The target is an HTH gntR-type domain-containing protein.

Target sequence: MDMSGSATTMANDERLADRAYAGIVGIINGNHLEVGDRLPSEARLAETFGMSRTVIREALVRLAADGITGARRGAGSFVKRRPSERLAEHVPMDGLSATLGSYEVRFVLEAEAARLAAMRRSTEQMDDIDRAMARLRGALLASGPAHAEDMALHRAILQGTANPAFLTAFDHMHEEIDRIMRAGVDISRSRPPEAIAAMLNEHDVIVDAIRAQDADGAALAMRWHLSQGRKRLMP

Starting nanobody (VHH) sequence: EVQLVESGGGLVQPGRSLTLSCAASGFTFSSNAMGWYRQAPGKQRELVAAILGKSSAYADSVKGRFTISRDNAKNSIYLQMNSLRPEDTALYYCAADDFSDIDRDYWGQGTQVTVSS

Folding the sequences together gives this model.
């Protein structure tokens, strides 16, 4: 019995599931499937991608968790949300599942970080948050990139928790979050100016709640912001 | 079933006021984000005002003129719109985010506000 192949096989299955995830998104966009349209069957997808049905099922579970697909018992999978075609300009195919999947972790981690920052931040940390917000505002109102300023604001909030484990956990997702922030700015700038104003308002509400030491309001504002950001990527 | 029902829209002259109401049923929303959005013909839907815990947010175009408020006992939010302008003409939607599912939000049917001489 060759035990060395078991761990490698599971790692290969995870990479295959990432490719299947991206491939299914490619089918949705390339075939112009609309919300409510049915996907090809698991068997057909397995055949199309040259993968096992187990790998396809895992990808479909991840897609459903990300709100891209839904399933009806006995009726297969259907499109629930369509990822933006602009997202592909910022996210490599083999990183798409990890990038979109990071929202579920961010929703829990960053909302609690905002709550704790409202309770625990020092006056100096509040000044850091205010300065990061001012830099983000300037970057978003200009025509250049703004992802670094967006990242810096979120990191400043995490510093306000007085628990370095929050920032450590956040930083493990750095590449995924960076891609999200780049895509979000690009997509918002392809829309009327109200889209950038909406992004600014979302961040302002978080910062205001932290300044007011409204712990529950800060958590709620962060969850709202992350939900809006996810919707921008998958309208 | 969650439902959001807007009321209070209508035709008004510039400079006048309206109050929009949104009644929610099917869940208690004291811990949810609630807000008003609007969509003018040919434009993207935009946030007008949001209420999140003790905090409120406003679009720059309405700051100082519009006020959002909440009555948790009635599961309702309100939008007081003062000094109305023709640019405020739009279909106004009440929206809520449940947060039990990150991509779940609820929208009302909309109420029309028309500001015209």
């Amino acid at each position: 019995m060759d035990m060395s192949g078991s761990a490698t096989t599971m790692a290969n299955d995870e990479r295959l599931a990432d490719r299947a995830y991206a491939g299914i998104v490619g089918i949705i966009n390339g075939n112009h499937l609309e919300v409510g349209d049915r996907l090809p069957s698991e068997a057909r997808l397995a055949e199309t991608f040259g993968m096992s049905r187990t790998v396809i099922r895992e990808a479909l579970v991840r897609l459903a968790a990300d709100g891209i697909t839904g399933a009806r018992r006995g009726a297969g999978s259907f499109v629930k949300r369509r990822p933006s075609e602009r997202l592909a300009e910022h996210v490599p195919m083999d990183g798409l599942s990890a990038t979109l999947g990071s929202y579920e972790v961010r929703f829990v981690l960053e909302a609690e970080a905002a709550r704790l920052a409202a309770m625990r931040r020092s006056t100096e940390q509040m000044d850091d948050i205010d300065r990061a917000m001012a830099r983000l505002r300037g970057a978003l109102l200009a025509s250049g990139p703004a992802h670094a300023e967006d990242m810096a604001l979120h990191r400043a909030i995490l510093q306000g928790t007085a628990n370095p484990a929050f920032l450590t956990a956040f930083d493990h997702m750095h590449e995924e979050i960076d891609r999200i922030m780049r895509a979000g700015v690009d997509i918002s700038r392809s829309r009327p100016p109200e889209a950038i104003a909406a992004m600014l308002n979302e961040h302002d509400v978080i910062v205001d709640a932290i300044r007011a030491q409204d712990a529950d309001g800060a958590a709620l504002a962060m969850r709202w912001h992350l939900s809006q950001g996810r919707k921008r990527l998958m309208p | 079933e969650v439902q959001l029902v807007e009321s209070g829209g209508g035709l008004v002259q510039p400079g006048r006021s309206l109050t929009l109401s949104c009644a929610a049923s099917g869940f208690t929303f004291s811990s949810n984000a609630m807000g008003w959005y609007r969509q003018a013909p040919g434009k993207q839907r935009e946030l007008v005002a949001a209420i999140l815990g003790k905090s409120s947010a406003y679009a720059d175009s309405v700051k100082g003129r519009f006020t959002i408020s909440r009555d948790n006992a009635k599961n309702s939010i309100y939008l007081q719109m003062n000094s109305l302008r023709p640019e405020d003409t739009a279909l106004y939607y009440c929206a809520a985010d449940d947060f039990s599912d990150i991509d779940r939000d609820y929208w009302g049917q909309g109420t029309q506000v028309t500001v015209s001489s």

All structures and binding outcomes here are computed predictions, and none has been measured.

Trial 1. True or false: S31I/G53F/Y58I weakens the nanobody's predicted binding.

Prediction: True, it becomes weaker, and the starting design stays. Binder Ser31, Gly53 and Tyr58 only graze the target, the first two near its Leu220 and the last near its Asn201. The variant cannot be placed reliably. Added bulk near Leu220 may be a problem, but no single replacement can be blamed.

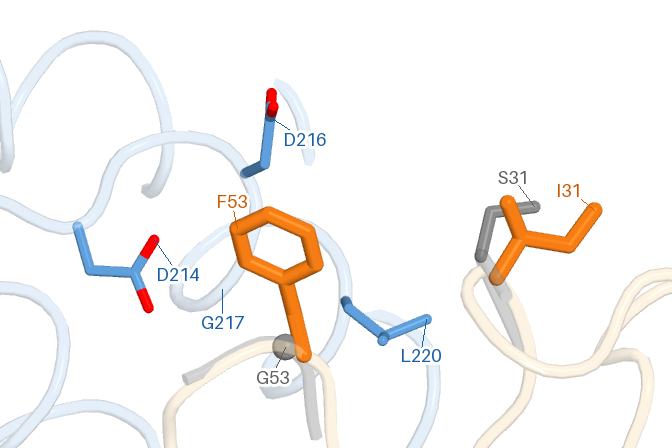
G53F and S31I beside target Asp214, Asp216, Gly217 and Leu220, with old side chains gray, new ones orange and target residues blue. Dashes in these pictures mark polar contacts in a single prediction; the discussion ignores those that don't recur across predictions.

Trial 2. Would F99W/D101N/D105P hurt the binder's modelled grip?

Prediction: Yes, it would weaken greatly, so the variant is dropped. Binder Phe99 lies against target Leu220, Arg223, Trp224 and Ser227, binder Asp105 forms a salt bridge with target Lys231, and binder Asp101 brushes target Lys80. No dependable pose emerges afterwards. Proline cannot keep the salt bridge and restricts the backbone, either of which could contribute.

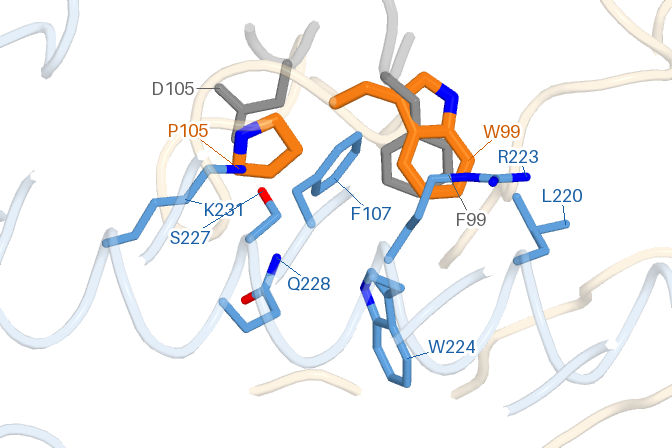
F99W and D105P overlaid on the earlier pose, near target Arg223, Trp224 and Lys231.

Trial 3. Does F99G/I102L reduce how well the binder is expected to hold on?

Prediction: Yes, the hold is much reduced, and neither replacement is kept. Glycine removes the ring resting beside target Trp224, while leucine reshapes the binder side chain that meets target Arg230. A more flexible, poorly fitting CDR3 loop is plausible, although the variant's placement is too uncertain to show it.

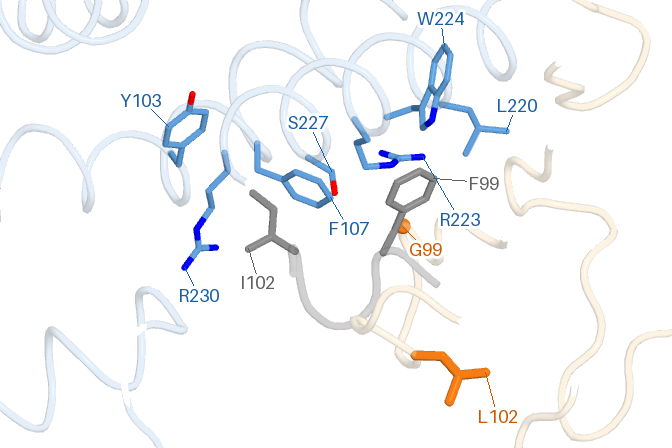
I102L and F99G overlaid on the earlier pose, near target Phe107, Trp224 and Arg230.

Trial 4. How does A33L affect the computed thermodynamic favourability of binding?

Prediction: It goes down, so alanine stays. Binder Ala33, in CDR1, sets its methyl group against target Trp224. Leucine is also hydrophobic but considerably larger, and it yields no trustworthy pose. Since this is the only change, the likely lesson is that space beside the tryptophan is tight.

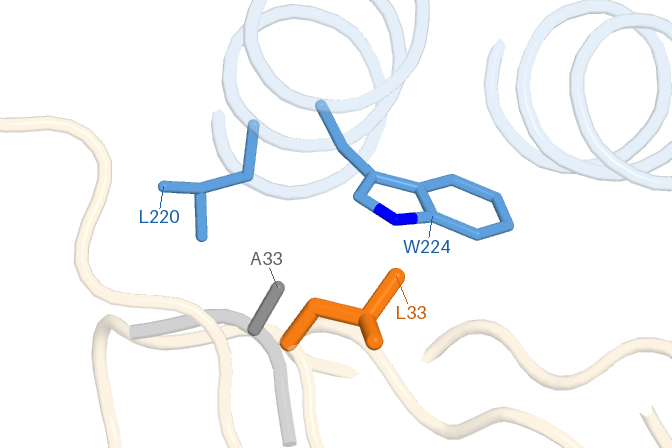
A33L beside target Leu220 and Trp224.

Trial 5. True or false: Y58S/F99Y makes the nanobody a weaker predicted binder.

Prediction: True, and the starting design remains the best design so far. Serine removes a binder ring that skims target Asn201, while tyrosine adds a hydroxyl to the ring lying against target Leu220 and Trp224. Burying a hydroxyl without a partner can be costly, but with no reliable pose the cause is unresolved.

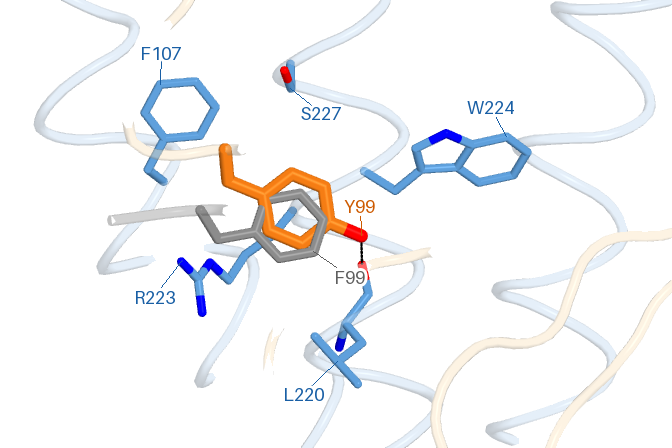
F99Y among target Phe107, Leu220, Arg223, Trp224 and Ser227.

Trial 6. Would the K54N/D97I variant hurt the predicted grip?

Prediction: No, binding should hold about steady, and the variant is not carried forward. Binder Lys54 contacts target Asp214 and shares a backbone hydrogen bond with it. Binder Asp97 hydrogen-bonds to target Ser227 and pairs with target Lys231. Both new residues make only faint contact, while binder Ile102 gains target Glu104. The lost polar bonds seem either dispensable or offset.

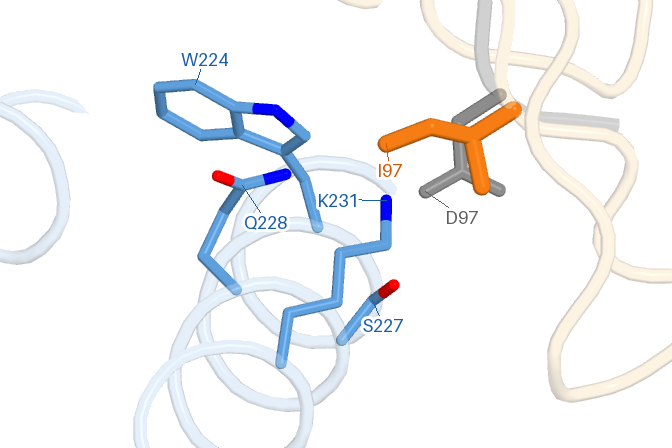
D97I near target Trp224, Ser227, Gln228 and Lys231.

Trial 7. Does A33I/A59Y/I102D loosen the binder's modelled hold?

Prediction: Yes, severely, and all three are discarded. Isoleucine enlarges binder position 33 beside target Trp224, where leucine already fares poorly. Binder Ala59 hardly reaches target Asn201. Aspartate at 102 might pair with target Arg230, but it gives up isoleucine's nonpolar surface. The variant has no clear placement, so crowding and lost packing are only possible explanations.

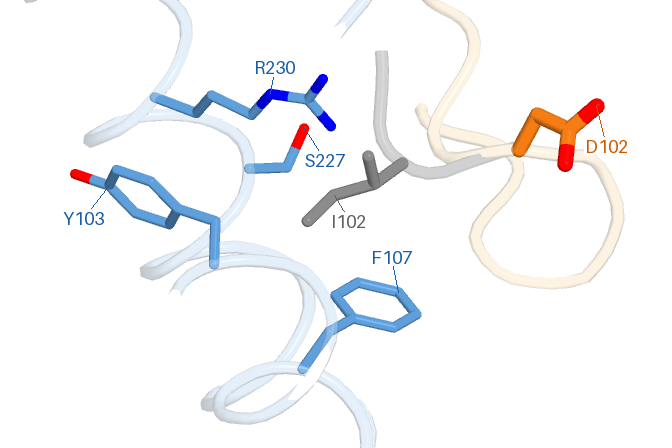
I102D overlaid on the earlier pose, near target Tyr103, Phe107, Ser227 and Arg230.

Trial 8. How is the predicted favourability of binding affected by L52F?

Prediction: It goes up, making this the best design so far. Binder Leu52, in CDR2, touches target Val205, Leu220 and Trp224. Phenylalanine keeps all three and also reaches target Gly217 and Ala221. These small helix residues probably leave a hollow that a flat ring fills more completely. Binder Ser55 also gains hydrogen bonds to target Asp214, although binder Ala50 loses contact with Trp224.

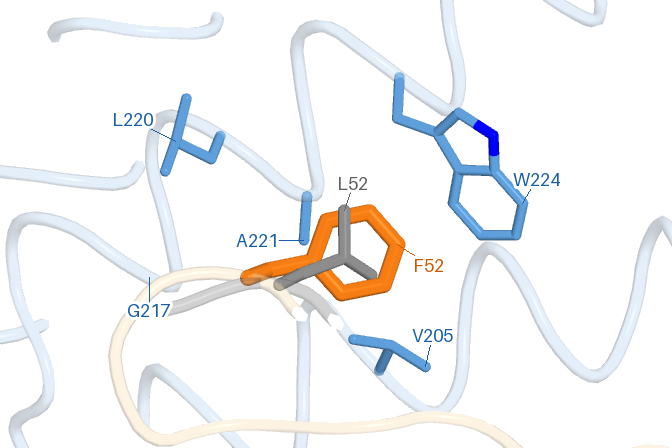
L52F among target Val205, Gly217, Leu220, Ala221 and Trp224.

Trial 9. True or false: S30D/D97G/F99H weakens computed binding.

Prediction: True, so only L52F carries forward. Binder position 30 loses its slight touch on target Leu220, and Gly97 gives up the bonds to target Ser227 and Lys231. Binder His99 meets Leu220 and makes a backbone hydrogen bond to target Arg223, but lacks phenylalanine's packing against target Phe107, Arg223 and Trp224. New contacts elsewhere, including a salt bridge from binder Asp103 to target Arg230, apparently do not compensate.

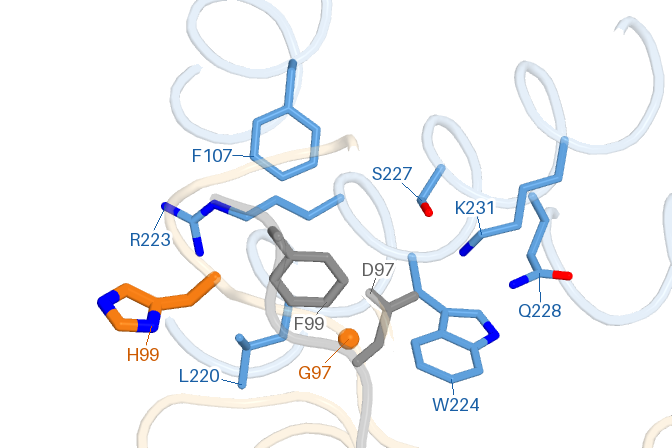
F99H and D97G near target Phe107, Arg223, Trp224, Ser227 and Lys231.

Trial 10. Would S31D/F52L hurt the binder's expected grip?

Prediction: Yes, it would weaken binding, and Phe52 stays. Binder position 31 only brushes target Leu220 with either side chain. Returning to leucine at 52 loses target Gly217 while keeping the rest of that patch. This agrees with trial 8, although the added charge at 31 may also matter.

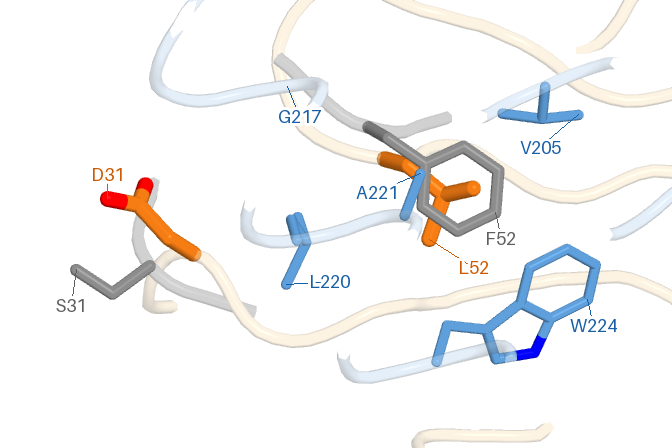
F52L and S31D near target Val205, Gly217, Leu220, Ala221 and Trp224.

Trial 11. Does G53R reduce the predicted hold on the target?

Prediction: Yes, the hold is reduced, and the replacement is dropped. Binder Gly53 sits just within reach of target Asp214, so arginine might seem to offer a salt bridge. Instead it finds no stable partner, and the binder shifts. Binder Tyr37 gains target Trp224, but binder Phe52 loses target Val205, Gly217 and Ala221, probably a poor exchange.

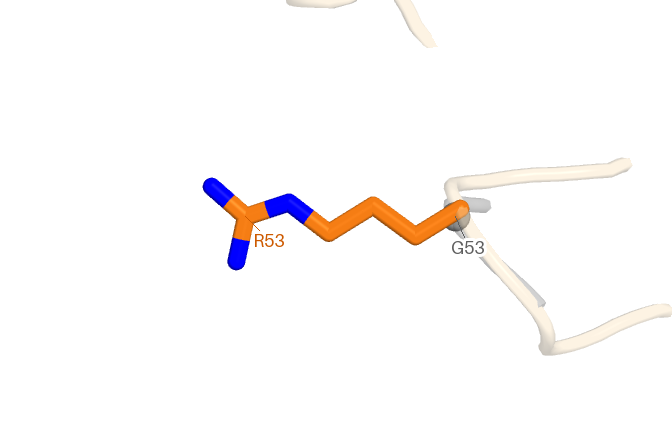
G53R with the old binder overlaid on the new pose and no target residue near enough to draw.

Trial 12. How does G53R/A57I/D103G affect the modelled favourability of binding?

Prediction: It is essentially unaffected, and the best design so far stands. Here binder Arg53 rests against target Asp216 and Gly217, and binder Ile57 extends alanine's contact with target Val205 to Asn201 and Glu202. Binder Gly103 loses salt bridges to target Lys80 and Arg81, though binder Asp101 picks up Lys80. Arginine's effect evidently depends on its company, and the extra packing at 57 may offset losses.

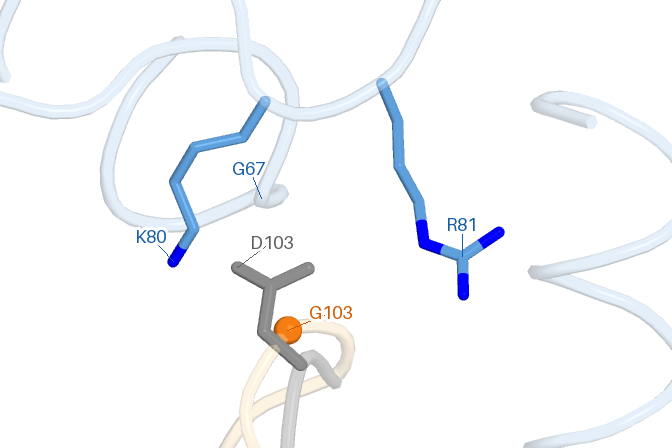
D103G near target Gly67, Lys80 and Arg81.

Trial 13. True or false: F52W/D97G/D103T leaves predicted binding weaker.

Prediction: True, far weaker, and nothing is kept. Tryptophan may be too large for the space binder Phe52 fills between target Val205 and Trp224. The other replacements remove the binder charges paired with target Lys231, Lys80 and Arg81. No credible pose is available, and these effects cannot be separated.

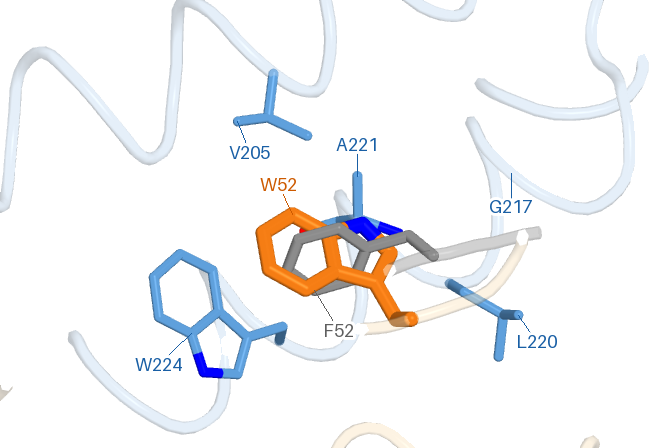
F52W among target Val205, Gly217, Leu220, Ala221 and Trp224.

Trial 14. Would F52R hurt the computed grip?

Prediction: Yes, it would weaken, so phenylalanine stays. Of the ring's target partners, arginine retains only Leu220. The binder shifts, and its Lys54 and Ser55 lose their backbone hydrogen bonds to target Asp214. A flexible, charged side chain appears poorly suited to this largely nonpolar patch.

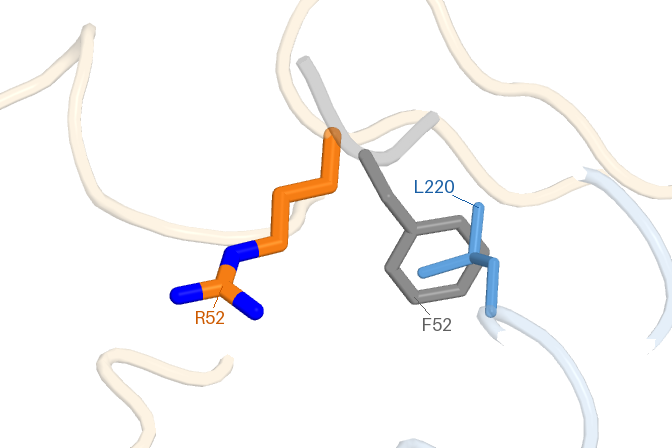
F52R beside target Leu220, with the old binder overlaid on the new pose.

Trial 15. Does G53S/A57I reduce how well the binder is predicted to hold on?

Prediction: No, the hold becomes firmer, and both replacements join L52F in the best design so far. Where glycine makes only glancing contact, binder Ser53 hydrogen-bonds to target Asp214 and lies against target Asp216. Binder Ile57 keeps alanine's contact with target Val205 and adds Trp224. A small hydroxyl suits the acidic edge and a larger hydrocarbon suits the nonpolar patch, so either or both may account for the gain.

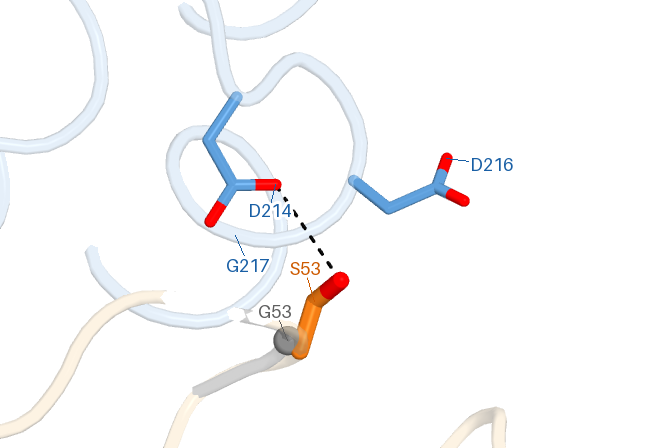
G53S beside target Asp214, Asp216 and Gly217.

Trial 16. How is the computed favourability of binding affected by K54Y/S56W/F99E?

Prediction: It goes up, and all three carry forward. Binder Tyr54 keeps lysine's packing and backbone hydrogen bond with target Asp214, while Trp56, like serine, only skims target Val205. Binder Glu99 trades phenylalanine's packing against target Leu220, Arg223 and Trp224 for a backbone hydrogen bond to Arg223. Meanwhile binder Ile102 gains target Tyr103, Leu226 and Ser227. CDR3 may be settling more closely, but no one replacement can be credited.

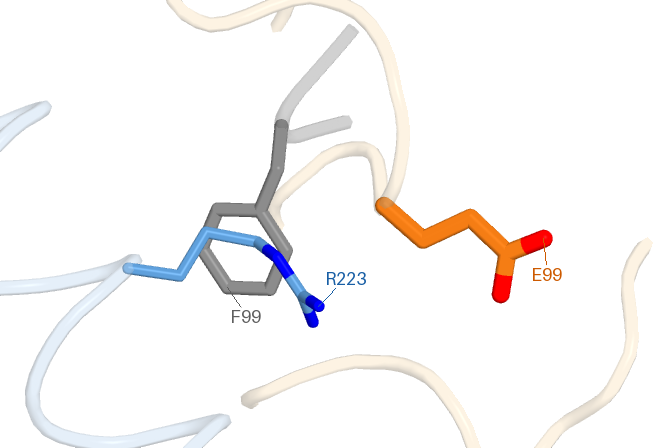
F99E beside target Arg223, with the old binder overlaid on the new pose.

Trial 17. True or false: F52V/Y54W/I57T weakens modelled binding.

Prediction: True, by a large margin, and the variant is dropped. Valine shortens binder position 52, threonine makes position 57 smaller and more polar beside target Val205, and tryptophan enlarges position 54 beside target Asp214. Lost hydrophobic coverage is a reasonable inference, though no reliable pose confirms it.

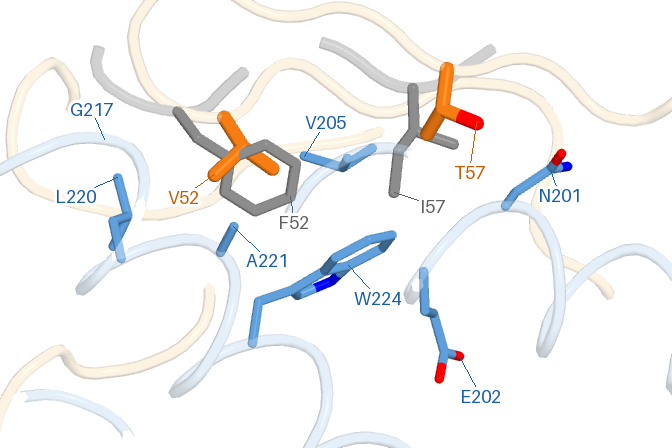
F52V and I57T near target Asn201, Val205, Leu220, Ala221 and Trp224.

The best design overall comes from trial 16 and carries L52F/G53S/K54Y/S56W/A57I/F99E. It is predicted to bind far better than the start, and its interface is modelled with confidence.

Final sequence: EVQLVESGGGLVQPGRSLTLSCAASGFTFSSNAMGWYRQAPGKQRELVAAIFSYSWIYADSVKGRFTISRDNAKNSIYLQMNSLRPEDTALYYCAADDESDIDRDYWGQGTQVTVSS

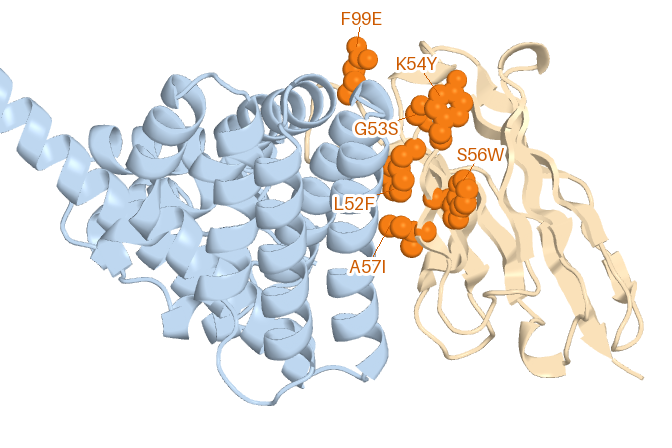
The whole final complex, with the target pale blue, the binder pale orange and side chains that differ from the start as orange spheres.

The predictions favor a binder that covers the target's helical patch of Val205, Leu220, Ala221 and Trp224 with nonpolar side chains of matching size. The clearest evidence supports phenylalanine at binder position 52 and a small alanine at 33, with framework Leu47 also resting against target Trp224. Isoleucine at 57 and serine at 53 are favored as a pair, the first covering target Val205 and the second hydrogen-bonding to target Asp214.

In CDR3, the favored design sets hydrophobic Ile102 against target Tyr103, Phe107 and Leu226. Binder Asp103 pairs with target Arg81 and Arg230, and binder Asp105 with target Lys231, although none of these positions is tested alone. An aromatic ring at binder position 99 is not essential, at least alongside Tyr54 and Trp56.

The predictions argue against added bulk at binder position 33, a smaller or charged residue at 52, and arginine alone at 53. More tentatively, since the evidence comes from combined replacements, they discourage tryptophan at 52, proline at 105 and giving up Ile102.